# Substitutions in a minibinder against a bacterial HAD family hydrolase

The target is a bacterial HAD family hydrolase: MTQFHCDAILFDLDGVLVDSTALIEHHWNLWAKRHGLNLQEILAISHGRRSIDTIQMIAPFLSAESEARLLEDAEEKDTEGLVALPGVARLLNTLDPQRWAVVTSGTPNIATNRLRATGLPLPAILVTAHDVTHGKPDPEGYLKAANLLGIPAHKCLVIEDAPAGIQAAHAAHMQAIAVSTTHAPEALQVAEACIPSLEALNISKSSASTIMITLTEHCGSSKY

The starting minibinder is: MFKNLTPEEEELYEEFSKFPYEKQRAFLKEKLGLDDFVEFFEKLDNSPAFREKFREALKEELK

Co-folded model of the target and the binder:
């Protein structure tokens, strides 16, 4: 029985809390077509990163700031059909609001709109693309979230769906549990564990300040 | 998780972690000569000499 102890849980948003991966890929596809760029090359690096960082990497000949703004404006308005991922609403309602945060590569409006559209609670601490100088895989976002919660970095646990986000967690001296919603488990092996959905997390308190997390399922461990 | 810190050393890190994030970054650069947290965490966990440097610098900052 795999167990973790932490004082706070730091969640990625897209592909962890909200079922937005296909919507995000759709907008990259439209953007790629407009610029005559290869979608697969974009998607190979885009998940978990800020749009501005992805554009700087893929298309340094464009104004990353202007292009990111256009993409983000379109994404901000597109929330139809979004749902919370399985187990998320129950998990968040179980947690003390002072013991979790969201760290996203999206903008404040994108994050707020997606949380509202899916009926999820707004976190007390929300760290967005606008709150950092360096996006994932840089640890800045996760370290800021831990600092705002008043909890030391090494006592935080990250839940992520993307390699760049797992790298950010480890750079912040945090353990990460990967959720295989966006990437195959093989791409997530560096995480301390991989689960198919947040339904696999059983949360309890082992002391006033410590959360105990028990995994009831692992990627590839249960088919039935 | 730190592999090699004593409870006292972990407590010092925890005191440091209470500084606002920007103050932490300034401390790393100005007092320890580091530009990023990756190197900070690696040295803190793996270098007794660095832990002593951190302890002395933090004590001065807390005065």
């Amino acid at each position: 029985m795999t167990q973790f102890h932490c004082d706070a849980i730091l969640f990625d948003l897209d592909g962890v809390l909200v079922d937005s991966t296909a919507l995000i890929e759709h907008h990259w596809n439209l953007w790629a077509k407009r610029h005559g760029l290869n979608l697969q090359e974009i998607l190979a690096i885009s998940h978990g990163r800020r749009s501005i960082d992805t554009i700087q990497m893929i298309a340094p000949f464009l104004s990353a700031e202007s292009e990111a703004r256009l993409l983000e404006d379109a994404e901000e308005k597109d929330t139809e059909g979004l749902v919370a991922l399985p187990g998320v609403a129950r998990l968040l309602n179980t947690l003390d609001p002072q013991r979790w945060a969201v760290v996203t590569s999206g903008t404040p409006n994108i994050a707020t709109n997606r949380l509202r559209a899916t009926g999820l609670p707004l976190p007390a601490i929300l760290v967005t693309a606008h709150d950092v100088t360096h996006g994932k895989p840089d640890p800045e976002g996760y370290l800021k979230a831990a600092n705002l919660l008043g909890i030391p970095a090494h006592k935080c646990l990250v839940i992520e769906d993307a390699p760049a986000g797992i790298q950010a967690a480890h750079a912040a001296h945090m353990q990460a549990i990967a959720v295989s919603t966006t990437h195959a488990p093989e791409a997530l092996q560096v995480a301390e564990a991989c689960i198919p959905s947040l339904e696999a997390l059983n949360i309890s308190k082992s002391s006033a300040s410590t959360i105990m997390i028990t995994l009831t399922e692992h990627c590839g461990s249960s088919k039935y | 998780m730190f592999k090699n810190l004593t409870p006292e050393e972990e407590e010092l890190y925890e005191e440091f972690s209470k500084f606002p994030y920007e103050k932490q970054r300034a401390f790393l650069k100005e007092k320890l000569g580091l530009d990023d947290f990756v190197e900070f965490f690696e040295k803190l966990d793996n270098s007794p000499a660095f832990r002593e440097k951190f302890r002395e610098a933090l004590k001065e900052e807390l005065k």

All structures and outcomes below are computed predictions, with nothing measured in a laboratory.

(1) As a result of Y21W, predicted affinity decreases sharply. In helix 2 of the binder, Y21 lies against target E140, L143 and K144 and forms a backbone hydrogen bond with target N147. W21 keeps these contacts, but the neighboring binder residue E22 loses its salt bridge to target K144, along with its close approach to the like-charged target E140. The larger indole ring may disturb the arrangement of nearby charged side chains, with the lost salt bridge outweighing any relief from repulsion. The starting design remains the current lead.

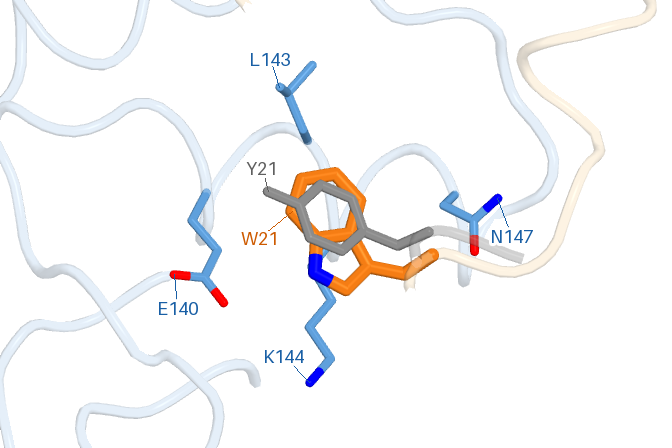
Y21W is shown with the old side chain in gray, the new one in orange, and target E140, L143, K144 and N147 in blue. The close-ups each come from a single predicted structure, whose polar contacts are dashed; the text goes by what most predictions agree on, which may be fewer bonds.

(2) F41Y is predicted to be a large loss for binding. F41, in binder helix 3, rests against target L143, A172 and H173. The variant cannot be placed reliably on the target, so the contacts of Y41 are unknown. Tyrosine adds only a hydroxyl, and a plausible inference is that this largely nonpolar patch offers it neither room nor a hydrogen-bond partner. The binder keeps F41.

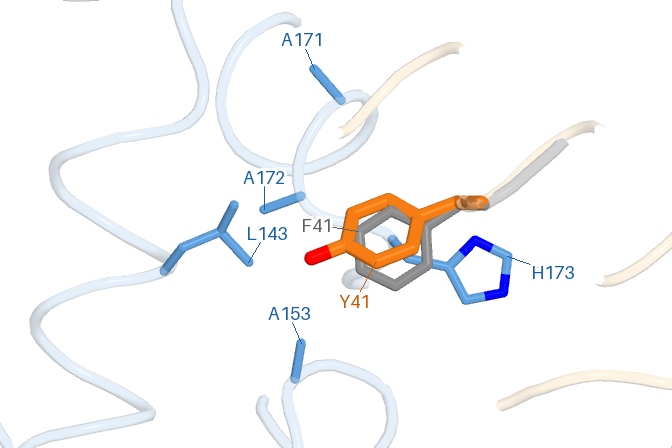
F41Y is shown with the variant laid onto the earlier pose, beside target L143, A153, A171, A172 and H173.

(3) The modeled complex suggests that K18R, versus the current lead, tightens binding to the target. K18, in binder helix 1, only grazes target N147, and R18 does the same. Arginine preserves the positive charge while spreading it over a broader group, but the contacts do not explain the gain. K18R is carried forward, and this variant becomes the current lead.

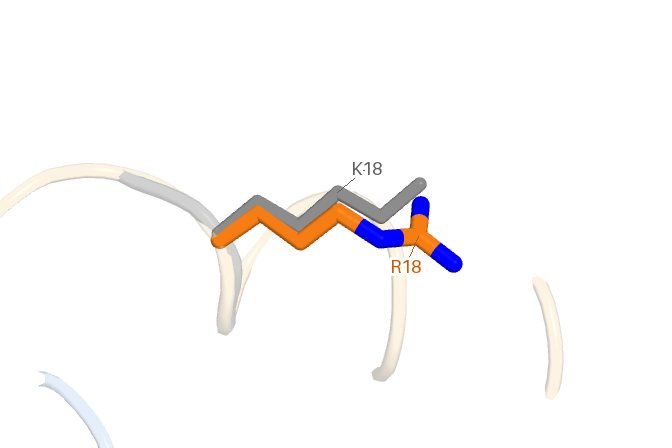
K18R is shown with no target residue close enough to be drawn.

(4) As a result of F2M+E10R+P20S, computed affinity falls steeply. In the current lead, the loop residue F2 sits against target H154 and H173, E10 in helix 1 both touches and hydrogen-bonds to target H154, and the loop residue P20 brushes target N147. The variant has no dependable binding geometry. Removing an aromatic ring, reversing a charge and freeing a proline-constrained loop could each contribute, and their effects cannot be separated here. None is kept.

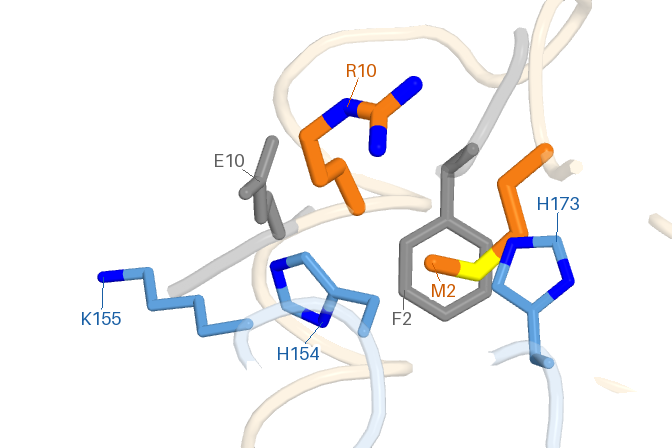
F2M and E10R are shown with target H154, K155 and H173.

(5) Y13S+E22Y+D45L is a major loss for modeled binding. Beforehand, Y13 in binder helix 1 leans on target H154, E22 in helix 2 pairs with target K144, and D45 in helix 3 makes marginal contact with target H173. The variant docks differently, with neither S13 nor L45 holding a stable contact. Binder Y22 now lies against target S180, T182, H183, A184 and P185 and shares a hydrogen bond between backbones with target T181. These new contacts apparently do not compensate for leaving the original arrangement, and the current lead stands.

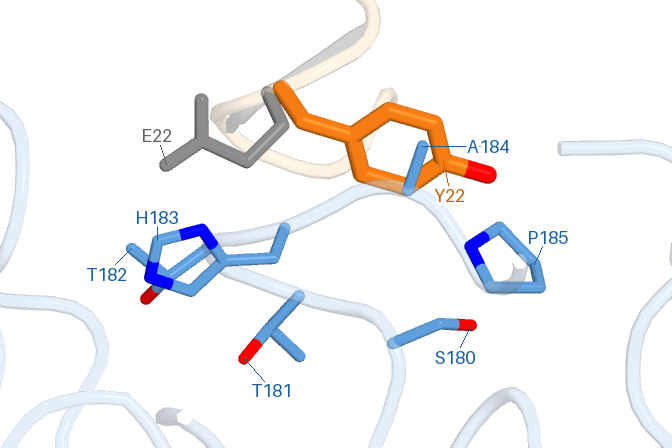
E22Y is shown with the old binder laid onto the new pose, beside target S180, T181, T182, H183, A184 and P185.

(6) The prediction suggests that M1F+F2L+E10D, versus the current lead, greatly loosens binding to the target. Binder M1 makes a backbone hydrogen bond with target H173, binder F2 contacts both that histidine and target H154, and binder E10 hydrogen-bonds to the latter. No trustworthy placement emerges for the variant. Although F2L stays hydrophobic and E10D stays acidic, leucine lacks a flat ring and aspartate has a shorter reach, so shape and length may matter here. The added bulk of M1F could also be responsible. The variant is dropped.

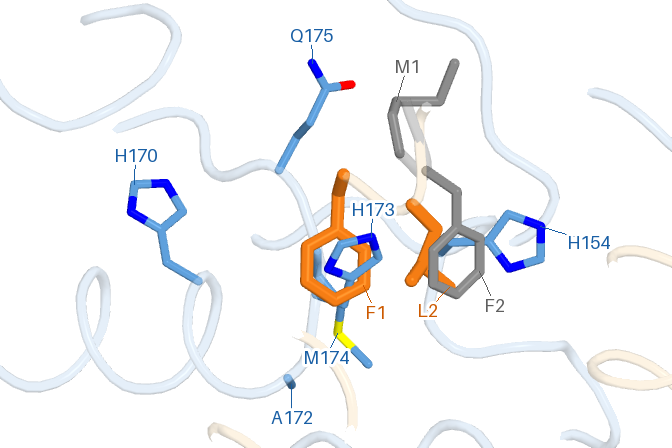
M1F and F2L are shown with the variant laid onto the earlier pose, beside target H154, H170, A172, H173, M174 and Q175.

(7) As a result of P20V, expected affinity decreases markedly. P20 lies in the loop between binder helices 1 and 2 and only skims target N147, yet with valine the binder's position becomes uncertain. So light a contact does not account for the loss. Proline restricts its own backbone and may hold the flanking binder residues F19 and Y21 in position for their backbone hydrogen bonds with target N147. The binder retains P20.

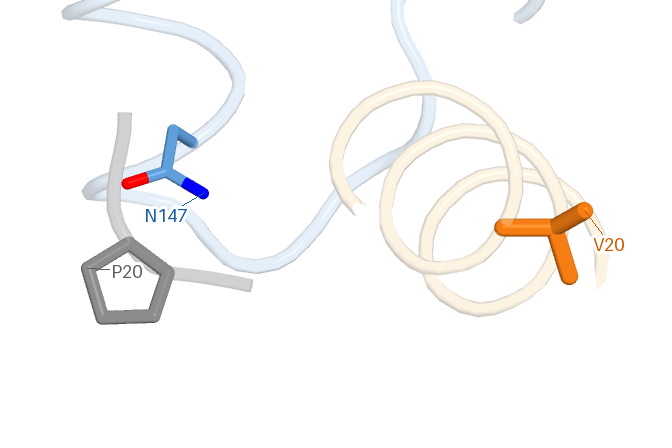
P20V is shown with the variant laid onto the earlier pose, beside target N147.

(8) Y21E is computed to be a severe loss for binding. It removes the binder ring that covers target E140, L143 and K144, and the resulting complex is too uncertain to assign new contacts. Glutamate offers much less nonpolar surface and would bring a negative charge toward target E140. Together with Y21W, this suggests that the site suits a ring of tyrosine's particular size. The current lead is unchanged.

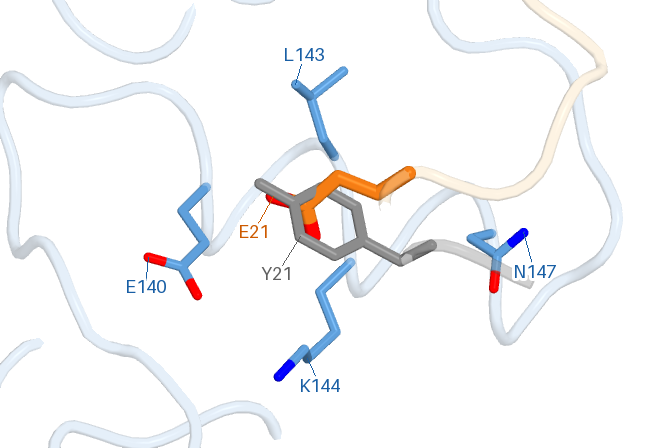
Y21E is shown with target E140, L143, K144 and N147.

(9) The modeled complex suggests that F2M+L5I+F41M binds far more loosely than the current lead. The binder adopts another orientation, in which M2 has no lasting contact to replace those of F2 with target H154 and H173. Binder M41 meets target A171, whereas F41 meets target L143, A172 and H173. Binder position 5, in a loop, has no consistent contact as either leucine or isoleucine. Flexible methionines may seat the binder less precisely than rigid rings, although no substitution is isolated here. The variant is set aside.

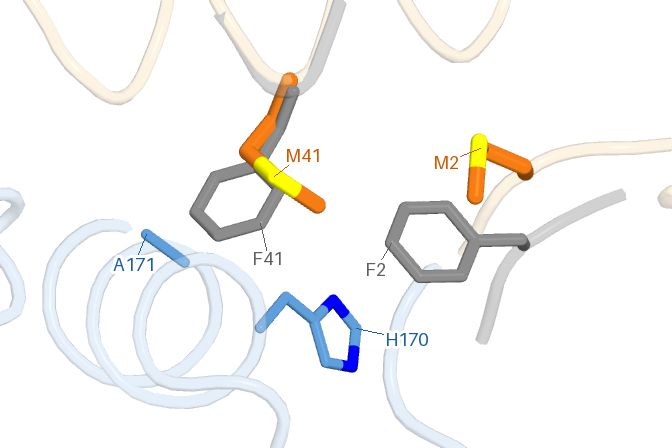
F41M and F2M are shown with the old binder laid onto the new pose, beside target H170 and A171.

(10) As a result of E14R, predicted affinity drops substantially. E14, in binder helix 1, lies against target P152 and H154 and forms a salt bridge with target K155. With arginine, the bound arrangement is unresolved. The likely cause is the charge reversal, which would replace attraction to the target lysine with repulsion and put a longer side chain into an existing contact. The binder keeps E14.

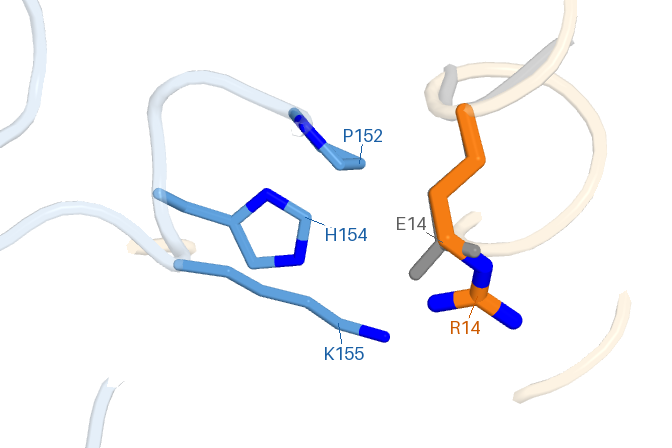
E14R is shown with the variant laid onto the earlier pose, beside target P152, H154 and K155.

(11) R25A+K31A+V38P is a predicted gain for binding. Binder positions 25 and 31, in helix 2, have no persistent target contact before or after. In helix 3, P38 rests against target A171, as V38 does. Elsewhere, binder E22 is no longer close to the like-charged target E140 but keeps its salt bridge with target K144. Reduced repulsion may help, as may the helix-forming tendency of alanine or local stiffening by proline, but no single substitution can take the credit. All three join K18R in the current lead.

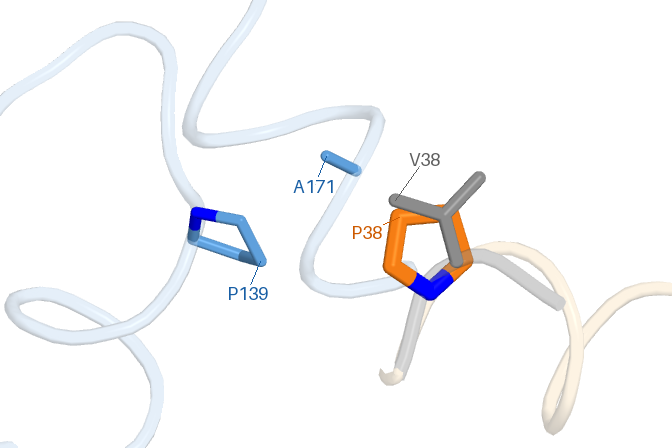
V38P is shown with target P139 and A171.

(12) As a result of F2M+E10R+F19E, modeled affinity decreases greatly. Binder M2 still reaches target H173 but lacks the contact that F2 makes with target H154. Binder R10 only brushes target H154, losing the hydrogen bond and close fit of E10. In the binder loop, E19 preserves the backbone hydrogen bond of F19 with target N147. The visible damage thus centers on target H154, though losing the F19 ring could also affect the binder's own fold. These substitutions are not adopted.

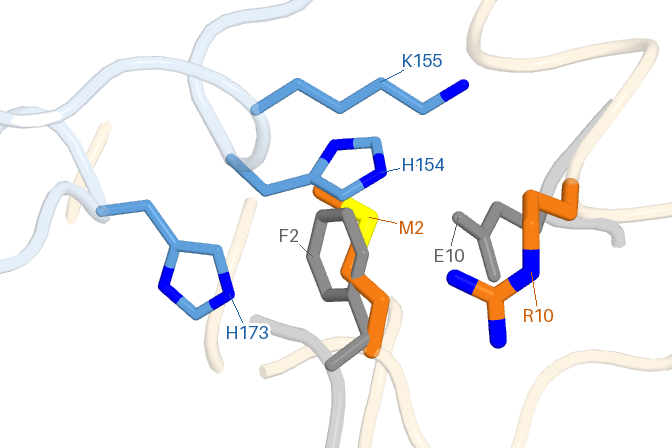
F2M and E10R are shown beside target H154, K155 and H173.

(13) E10P is expected to be a large loss for binding. Binder E10 lies against target H154 and hydrogen-bonds to it, whereas P10 maintains no contact with the target. This variant isolates position 10 and supports a role for that interaction, consistent with the variants containing E10R or E10D. Proline also lacks a backbone amide hydrogen and may distort helix 1, so the missing carboxylate need not be the whole cause. The binder retains E10.

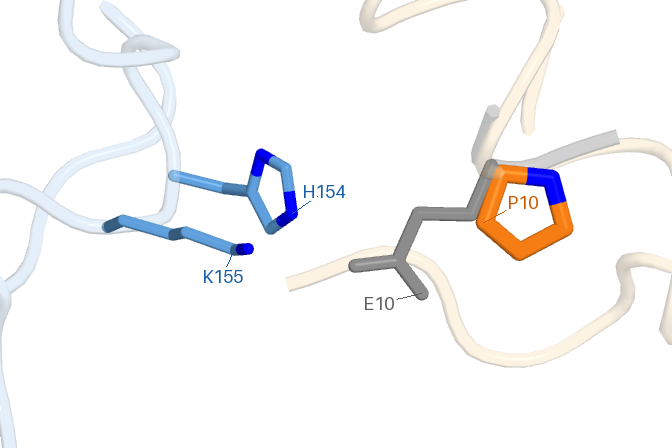
E10P is shown with target H154 and K155.

(14) The modeled complex suggests that Y21E, now made in the current lead carrying R25A+K31A+V38P, again loosens binding greatly. This time the new contacts can be read. Binder E21 keeps the backbone hydrogen bond with target N147 and forms a salt bridge with target K144, but it gives up the ring's packing and sits near the negative target E140. Binder E22 loses its own bridge to that lysine, and binder S17 trades its backbone hydrogen bond with target N147 for contact with target P152. The new salt bridge therefore seems merely to replace an existing one, at the price of repulsion and lost nonpolar contact. The binder keeps Y21.

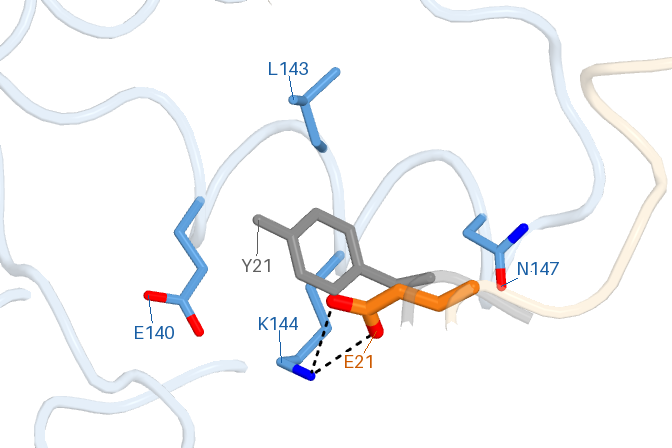
Y21E is shown beside target E140, L143, K144 and N147.

(15) As a result of Q24Y, computed affinity decreases sharply. Q24, in binder helix 2, makes only glancing contact with target N147, and the tyrosine variant settles into no reliable position. The contacts alone do not explain this. A bulky ring may crowd the region where target N147 meets the binder backbone. The current lead stands.

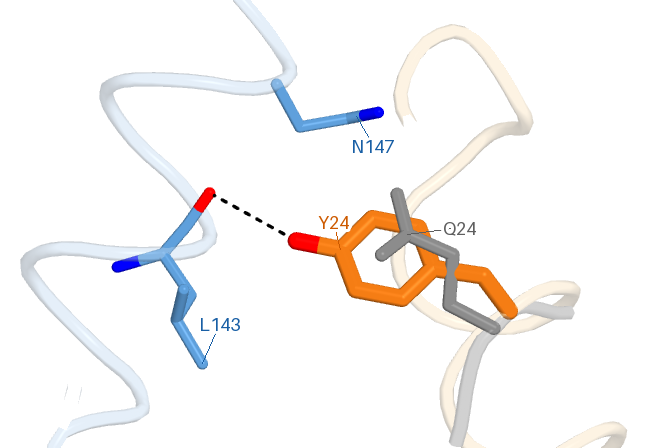
Q24Y is shown with target L143 and N147.

(16) F2W+E10Q+Y21R is a heavy loss for predicted binding. It enlarges the binder ring that contacts target H154 and H173, neutralizes the glutamate that hydrogen-bonds to target H154, and puts a positive side chain where tyrosine lies against target E140, L143 and K144. The variant's placement is too doubtful to describe contacts. Crowding, a weaker hydrogen bond and repulsion from the target lysine are all possible causes, and the variant is not kept.

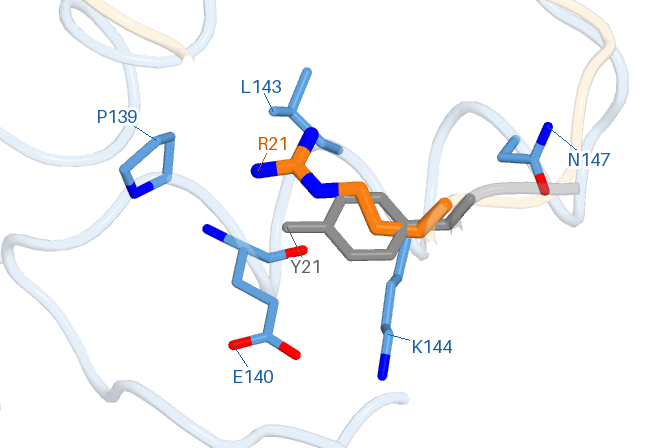
Y21R is shown with the variant laid onto the earlier pose, beside target P139, E140, L143, K144 and N147.

The best design overall is variant 11, which carries K18R+R25A+K31A+V38P. It is predicted to bind better than the starting design, and its interface is modeled with confidence.

Its sequence is: MFKNLTPEEEELYEEFSRFPYEKQAAFLKEALGLDDFPEFFEKLDNSPAFREKFREALKEELK

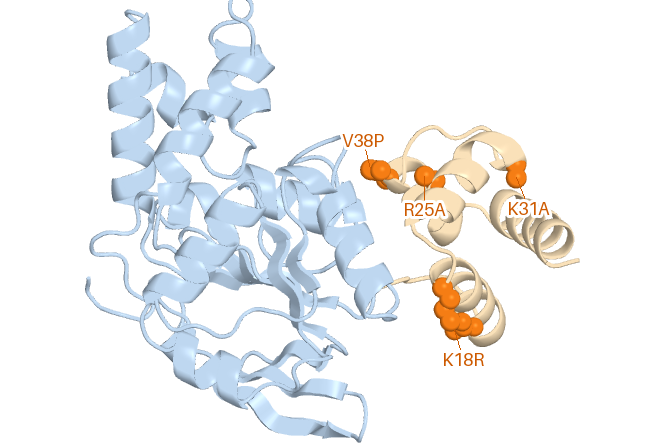
The whole final complex is shown with the target in pale blue, the binder in pale orange, and the side chains that differ from the start as orange spheres.

Against this target, the predictions favor a binder that surrounds target H154 and covers the helical surface around target L143. Binder F2, E10, Y13 and E14 all meet that histidine, while binder M1 makes a backbone hydrogen bond with target H173. Glutamate is favored at binder position 10 for its hydrogen bond and at position 14 for its salt bridge with target K155. The existing rings at positions 2 and 13 also appear preferable, although they are replaced only in combination with other substitutions.

Around target L143, the predictions favor tyrosine at binder position 21 and phenylalanine at 41, where even close aromatic relatives fare much worse. Binder F37, which is never varied, adds nonpolar contact, and binder E22 supplies an acidic partner for target K144. Target N147 is held by backbone hydrogen bonds with binder S17, F19 and Y21, an arrangement that seems best served by proline at position 20 and no bulky ring at 24.

The predicted gains come from the margins of the interface and beyond: arginine at binder position 18, and alanines at 25 and 31 together with proline at 38. The predictions thus favor preserving the central contacts and avoiding resized or charged replacements for the aromatic anchors, charge reversal opposite target K155, and proline at binder position 10.